# Fitting an antibody to an acidic edge of a DUF4327 protein

How does an antibody grip a surface that is both greasy and acidic? This site on a DUF4327 family protein from Chroococcales sets aromatic rings beside a tail rich in carboxylates. The rings favor nonpolar cover, while the acids need water, hydrogen-bond donors or positive charge.

The target sequence: MTKQVAHPMAKFQRKAASLVESKVIKSSDNIWKLALLYGDEWAYWKQELLDFGFSMNDQVGDIIVVEEWDED

The starting antibody Fv: VH: QVQLVQSGAEVKKPGASVKVSCKASGYDIGELILHWVRQAPGQRLEWMGDISGERGNTGYNQKFKGRVTITRDTSASTAYMELSSLRSEDTAVYYCARVKIFLLDSWGQGTLVTVSS VL: DIVMTQSPLSLPVTPGEPASISCRSRQSLVSSSGTTLLAWYLQKPGQSPQLLIYKASNRYSGVPDRFSGSGSGTDFTLKISRVEAEDVGVYYCFQYLSTPRTFGGGTKLEIK

Computed backbone of the complex, before any changes:
């Protein structure tokens, strides 16, 4: 079977879930707190989140519960 | 969770314009993707257009493009939909709705606009 | 514009019984990536619409598991395994594959 390439946001989502599981950040924390963890990469991920309709005042948990990221 | 509060009901005469507001308390409206949808009495829901992105890019249903203008004021945390050259067929409840993951998941309470002589 | 057609127009149901609502699109709703971009909304009396199902079969957060969606291509079904009094309202299918995004005509679910 041909392996599907995961959407880049799936990697970002898995990282966010890992940070919550390891208690570096809470699922109830606002998304902007992820900026503290990403440095130069944050501008890219922030723009991706905004393009999917998230706001910096949404919760990190809102990212984690997304089942599929793809749209065409 | 975002709360979208819309302006109150309006009564307008044919040929006039109406401007409906949609306020997003506790959120930067420049970060939201907002759509406008209307429902005339006994009719289906009808998508009118949207505004999104930091630059406020808009898209319109071609049926309305000549008459609909969607804007926002980020300092007031408020989006607007203006419909001009009103006709009796424009009598409807107008909704703003937030899109997240491409879906309309948070809706304002609706604004009844009545167009009558 | 992608025309969406629903049936039945009105669906009276006895509480506790199942309900099935059909939606048909005039064009395939499958995206180039193979994802079906069909959603279901419920508008309860006097309320704004609320999202039930997306991608044809995925329940939105907080939606009871008695709601299920199925289908692909052009034919879609929303099922309620056991109708409850709070399920009363108008059900709409919605395509978000192309602009303008379009709704079906609605199916009014009523308690007998």
């Amino acid at each position: 079977m041909t392996k599907q390439v995961a959407h880049p946001m799936a990697k970002f989502q898995r990282k966010a879930a890992s940070l919550v599981e390891s208690k570096v950040i809470k699922s109830s924390d606002n998304i902007w707190k992820l900026a503290l963890l990403y440095g130069d990469e944050w501008a890219y991920w922030k723009q991706e989140l905004l393009d999917f309709g998230f706001s910096m005042n949404d919760q990190v948990g809102d990212i984690i519960v997304v089942e599929e990221w793809d749209e065409d | 969770q975002v709360q979208l509060v819309q302006s109150g009901a309006e009564v307008k005469k044919p040929g006039a314009s109406v401007k409906v507001s949609c306020k997003a308390s506790g959120y930067d409206i420049g970060e939201l993707i907002l759509h406008w949808v209307r429902q005339a009495p006994g009719q289906r829901l009808e998508w009118m257009g949207d505004i999104s992105g930091e630059r406020g890019n808009t898209g319109y249903n071609q049926k309305f493009k000549g008459r609909v203008t969607i804007t926002r004021d980020t300092s007031a945390s408020t989006a607007y939909m203006e419909l001009s050259s009103l006709r009796s067929e424009d009598t409807a409840v107008y909704y703003c709705a937030r899109v997240k993951i491409f879906l309309l998941d948070s809706w304002g309470q609706g604004t009844l606009v009545t167009v009558s002589s | 514009d992608i025309v969406m057609t629903q049936s039945p127009l009105s669906l009276p149901v006895t509480p506790g019984e199942p309900a099935s609502i059909s939606c048909r699109s005039r064009q395939s709703l499958v995206s180039s990536s193979g994802t079906t971009l069909l959603a279901w909304y419920l508008q309860k009396p006097g309320q704004s619409p609320q999202l039930l199902i997306y991608k044809a079969s995925n329940r939105y957060s907080g939606v009871p598991d008695r709601f299920s969606g199925s289908g692909s291509g052009t034919d879609f079904t929303l099922k309620i395994s056991r109708v409850e009094a709070e399920d009363v309202g108008v059900y709409y299918c919605f395509q978000y594959l192309s602009t303008p995004r379009t709704f079906g005509g609605g199916t009014k679910l009523e308690i007998k």

All structures and outcomes here are computed predictions and may not reflect real binding. Antibody residues carry H: or L: for the heavy or light chain, target residues have no prefix, and numbering is sequential along each chain.

At the start, CDR-H1 lies along S55 to D58, CDR-H3 covers F52, F54, V66 and W69, and the light chain meets the acidic tail. Each candidate modifies the working design, the best so far, and is compared with it.

## H:D105T/L:T35N

What comes of trading an acid for threonine and a threonine for asparagine? The pair is predicted to be neutral and is not kept. Position H:105 in CDR-H3 stays out of steady contact, and L:35 in CDR-L1 only grazes E68 and D70 with either side chain. H:F102 gains contact with D70, to no evident benefit.

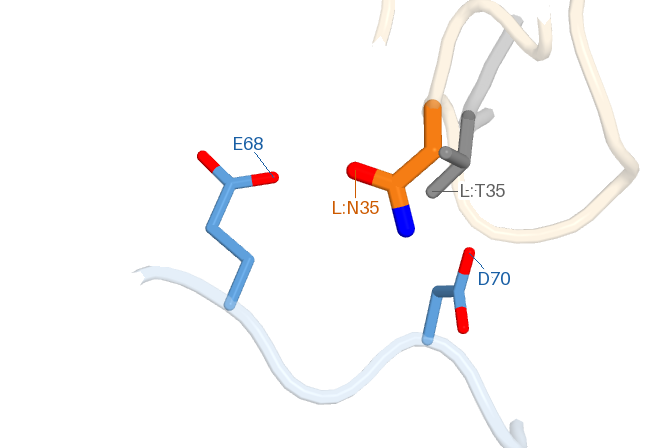
L:T35N near E68 and D70, with the old side chain gray, the new one orange and target residues blue. Here and below, any dashes link polar atoms that lie close in one sampled model; some don't hold up in repeat predictions, and the text doesn't count them.

## H:Y27W/L:S31T

How do two bulkier side chains fare? They underperform badly in silico, leaving no reliable binding pose. In the working design, H:Y27 lies against S55 and N57 and hydrogen-bonds to D58, while L:S31 touches D72. Tryptophan lacks tyrosine's hydroxyl and threonine adds a branch, so either could disturb the fit.

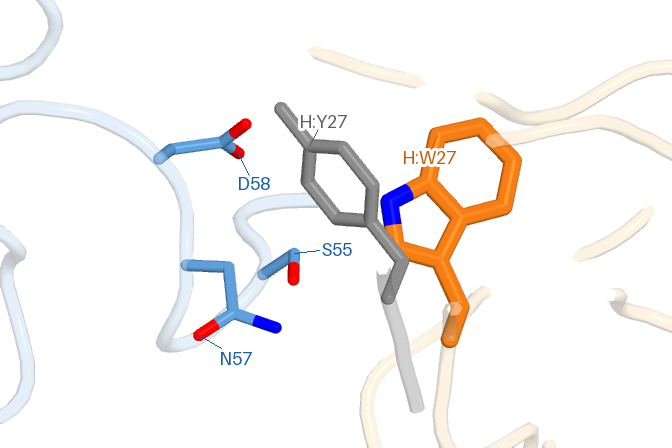
H:Y27W with S55, N57 and D58.

## L:S31V/L:S32G

What happens when CDR-L1 gives up two hydroxyls? The change is predicted to impair binding severely, and the model cannot place the antibody with confidence. Both serines meet D72, with L:S32 hydrogen-bonding through its side chain and backbone. Valine offers this acid no side-chain donor, and glycine may loosen the loop.

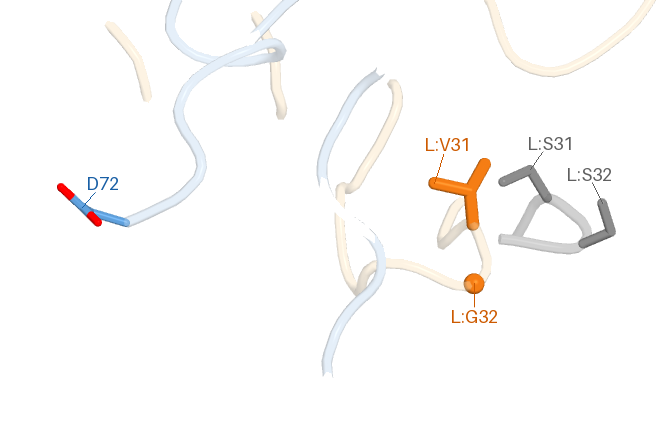
L:S31V/L:S32G beside D72.

## H:Y27H/H:R98K

Can histidine and lysine stand in for tyrosine and arginine? Together they are computed to be highly unfavorable, with no dependable pose. Both original residues engage D58: H:Y27 by a hydrogen bond, and H:R98 by a salt bridge while also bonding to the G53 backbone. Histidine is shorter, and lysine may be unable to span both partners as arginine's broad guanidinium group does.

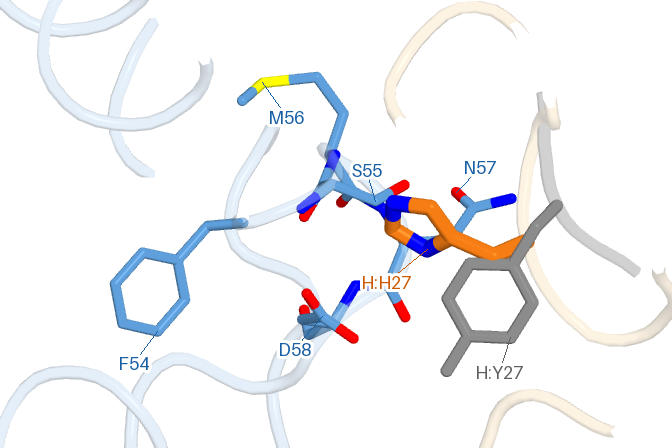
H:Y27H overlaid on the earlier pose, with F54 through D58.

## H:V99E/L:T35N

What does the asparagine do alongside a glutamate in CDR-H3? This candidate outperforms in silico and becomes the working design. L:N35 now hydrogen-bonds to E68, which threonine only skimmed, and H:F102 gains contact with D70. H:V99 brushes F52 and G53, whereas H:E99 brushes only G53.

An amide donor suits the acidic tail, but L:T35N was also in the earlier neutral pair, so the benefit may depend on the combination.

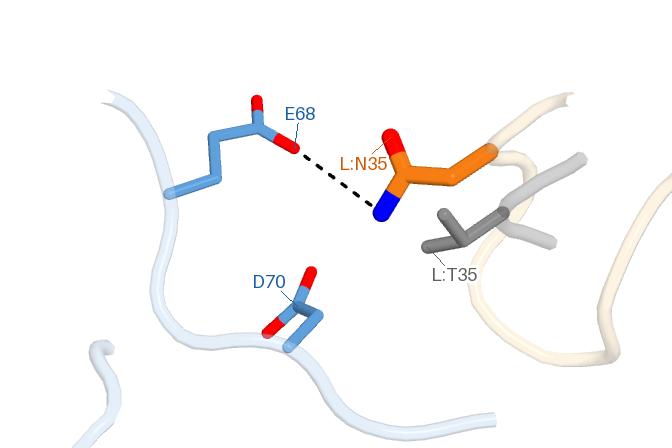
L:T35N with E68 and D70.

## H:E31W/H:I101L

How does a large aromatic in CDR-H1 pair with leucine in CDR-H3? The result is predicted to be strongly deleterious. H:W31 still covers L50, S55 and M56 and adds N57, but loses glutamate's hydrogen bonds to S55 and the M56 backbone. H:L101 keeps isoleucine's contacts except V66.

The H:G26 and L:N58 hydrogen bonds also disappear, along with the H:F102 contact to E71. Extra nonpolar surface seems a poor trade for well-placed polar bonds, though this pair cannot separate the two replacements.

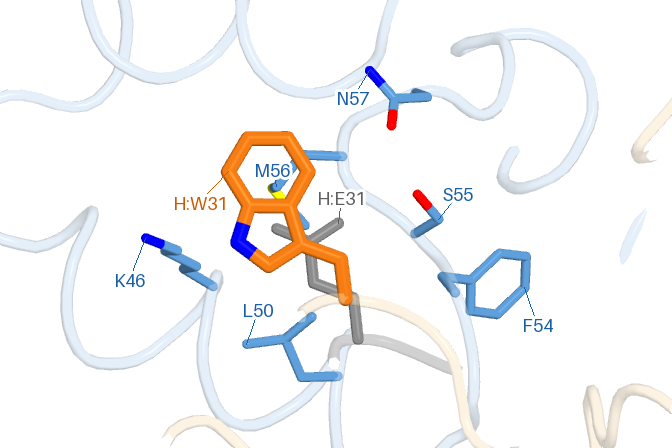
H:E31W among L50, S55, M56 and N57.

## H:I33Q/L:Y60F

What follows from adding an amide and removing a hydroxyl? The candidate falls far behind in silico, and its pose is uncertain. H:I33 in CDR-H1 rests on G53, while L:Y60 in CDR-L2 has no lasting target contact. That makes glutamine the likelier cause, since a flexible polar chain may sit poorly against the bare backbone of a glycine.

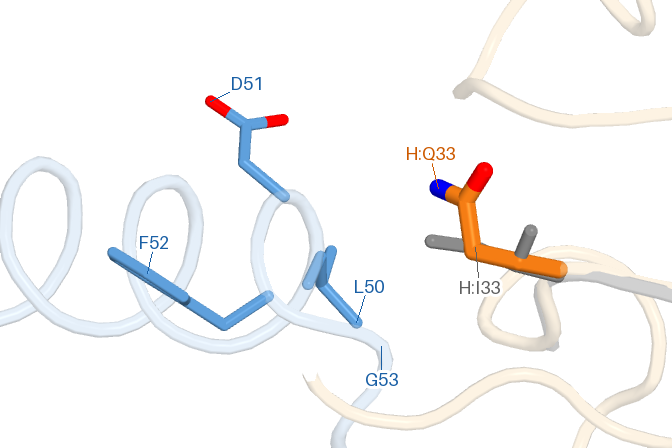
H:I33Q overlaid on the earlier pose, beside L50, D51, F52 and G53.

## H:E99A/L:L37N

What if H:99 shrinks and L:37 turns polar? The effect is predicted to be neutral, so the working design stands. H:A99 only skims F52 and G53, and neither residue at L:37 holds a target contact. L:S33 and L:N35 gain hydrogen bonds to D70, while L:S32 loses its backbone bond to D72. Glutamate itself therefore seems dispensable at H:99.

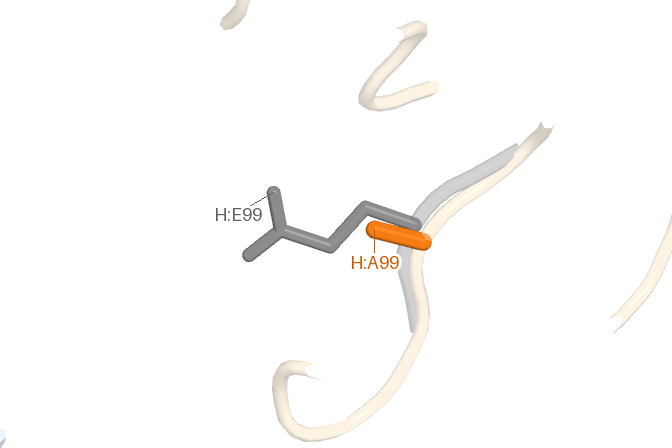
H:E99A, with no target residue near enough to draw.

## H:I33Y/H:I101T

Can two isoleucines give way to hydroxyl-bearing residues? The model finds no trustworthy pose, and the pair is computed to be very unfavorable. Tyrosine may crowd G53, where H:I33 sits. H:I101 nestles among F52, F54, V66 and W69, and the smaller, more polar threonine would probably fill that hollow poorly.

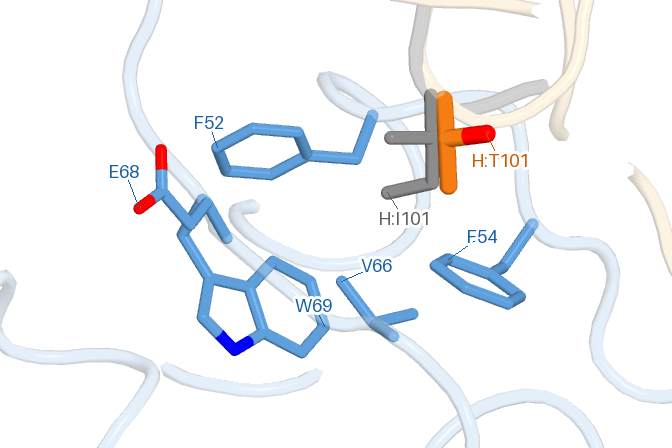
H:I101T overlaid on the earlier pose, with F52, F54, V66 and W69.

## H:Y27I/H:R98K

How does the lysine fare with an aliphatic partner? This pair is predicted to impair binding sharply, again without a credible pose. Isoleucine cannot reproduce tyrosine's hydrogen bond to D58, and lysine alters the other contact to that acid. Both H:R98K candidates also replace H:Y27, so lysine's own cost remains unknown.

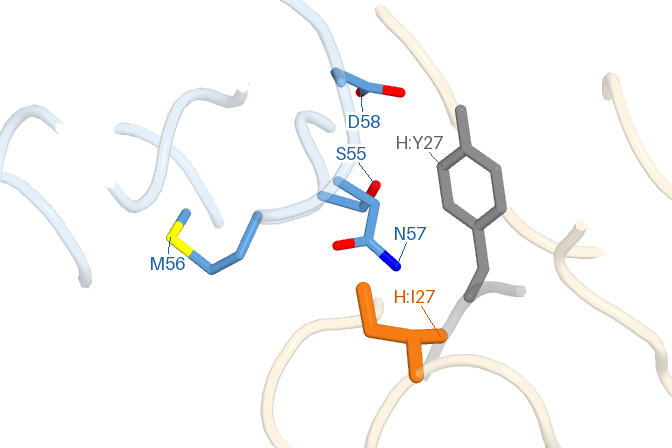
H:Y27I with S55, M56, N57 and D58.

## H:F102H/H:L104M

What do histidine and methionine bring to CDR-H3? They are predicted to be beneficial, and both enter the working design. H:F102 makes only packing contacts, with F52, D70 and E71. H:H102 instead touches D72 and hydrogen-bonds to it and to the D70 backbone.

D70 also gains a hydrogen bond from L:N35 and a salt bridge from L:K55, although L:S32 and L:N58 each lose a bond. A polar ring plausibly suits this acidic border better. H:104 stays clear of the target, but an indirect contribution from methionine is possible.

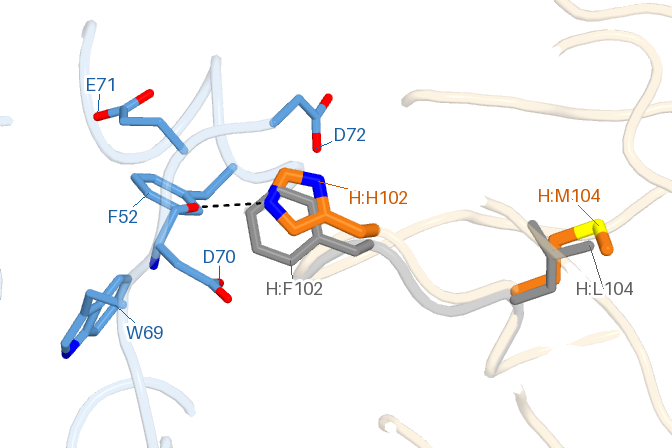
H:F102H/H:L104M with F52, W69, D70, E71 and D72.

## H:I101L/L:Y54Q

How does leucine do beside a light-chain framework replacement? The combination is predicted to improve binding and is carried forward. H:L101 preserves the backbone bond to F52 and all of isoleucine's hydrophobic partners. L:Q54 gives up tyrosine's faint contact with E67.

The gains appear elsewhere: L:S31 and L:S33 hydrogen-bond to D72 and L:L37 settles against it, while L:N35 releases D70. Either replacement could be behind this adjustment. Since leucine is tolerated here, H:E31W looks the likelier cause of the earlier loss.

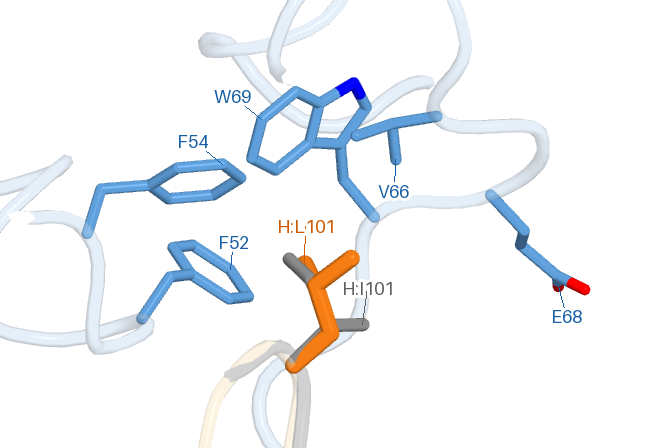
H:I101L among F52, F54, V66 and W69.

## H:L32P/H:R98P

What do two prolines do to the heavy-chain loops? They underperform by a wide margin in silico, and the antibody adopts a different pose. H:L32 originally brushes S55, and H:R98 binds G53 and D58. The prolines instead lie near the target's H7. Losing arginine's charge and donors, along with constraining both backbones, probably undoes the original fit.

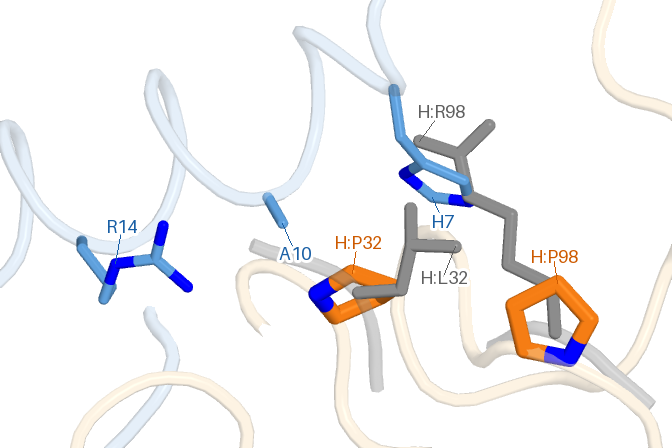
H:L32P/H:R98P near the target's H7, A10 and R14, with the earlier binder superimposed.

## H:D28N/H:L101F

What comes of an amide at H:28 and a ring at H:101? The pair is computed to be markedly unfavorable. H:N28 loses aspartate's slight contact with N57. H:F101 retains F54, V66, W69 and the backbone bond to F52, but no longer packs against F52.

L:S31, L:S33 and L:L37 lose their recent gains at D72, and a new bond from L:K55 to the E68 backbone does not compensate. The ring may be too bulky to seat the loop properly.

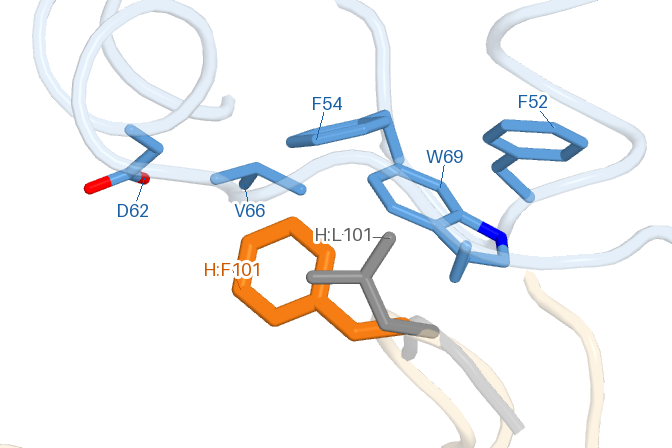
H:L101F with F52, F54, V66 and W69.

## H:I33Q/H:L101I

What happens when glutamine accompanies a return to isoleucine? The candidate is predicted to be severely deleterious, with no well-defined pose. Isoleucine already fits the hydrophobic hollow in earlier designs. Suspicion therefore falls on H:I33Q, which again replaces the nonpolar cover over G53.

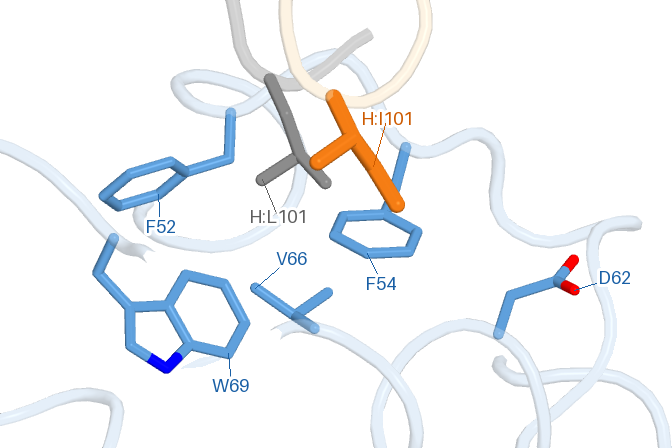
H:L101I with F52, F54, V66 and W69.

## What the target asks of a binder

The best design carries H:V99E/H:I101L/H:F102H/H:L104M and L:T35N/L:Y54Q. It far outperforms the start in silico, and its interface is predicted with confidence.

The final sequences: VH: QVQLVQSGAEVKKPGASVKVSCKASGYDIGELILHWVRQAPGQRLEWMGDISGERGNTGYNQKFKGRVTITRDTSASTAYMELSSLRSEDTAVYYCAREKLHLMDSWGQGTLVTVSS VL: DIVMTQSPLSLPVTPGEPASISCRSRQSLVSSSGNTLLAWYLQKPGQSPQLLIQKASNRYSGVPDRFSGSGSGTDFTLKISRVEAEDVGVYYCFQYLSTPRTFGGGTKLEIK

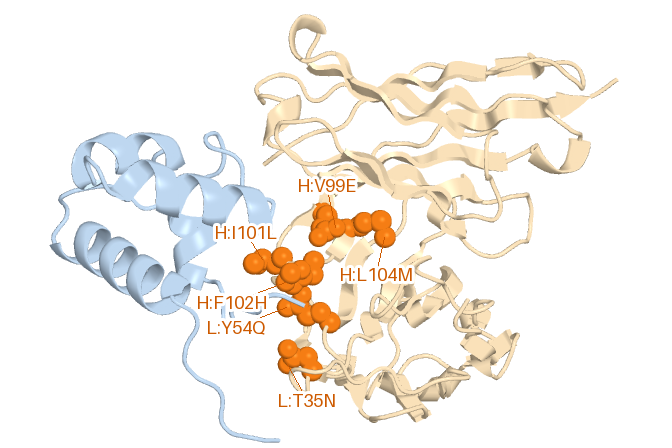
The final complex, with the target pale blue, the antibody pale orange and side chains that differ from the start as orange spheres.

The predictions favor a hydrophobic center bordered by well-placed polar groups. At the center, H:101 suits leucine or isoleucine against F52, F54, V66 and W69, with a backbone bond to F52. H:I33 covers G53, and H:K100 lies along F54 while pairing with D62.

On one side, the model favors keeping H:Y27 and H:R98 on D58, and H:E31 bonded to S55 and M56. On the other, it favors donors and positive charge for the acidic tail. In the final design, H:H102 touches F52, E71 and D72 and bonds to the D70 backbone. L:S31, L:S33 and L:N35 bond to D72, and L:K55 forms salt bridges with E68 and D70.

The changes to avoid are those seen in the large predicted losses: replacing H:Y27 or H:R98, tryptophan at H:31, glutamine or tyrosine at H:33, threonine or phenylalanine at H:101, and stripping the CDR-L1 hydroxyls. Because replacements come in pairs, each individual warning remains an inference.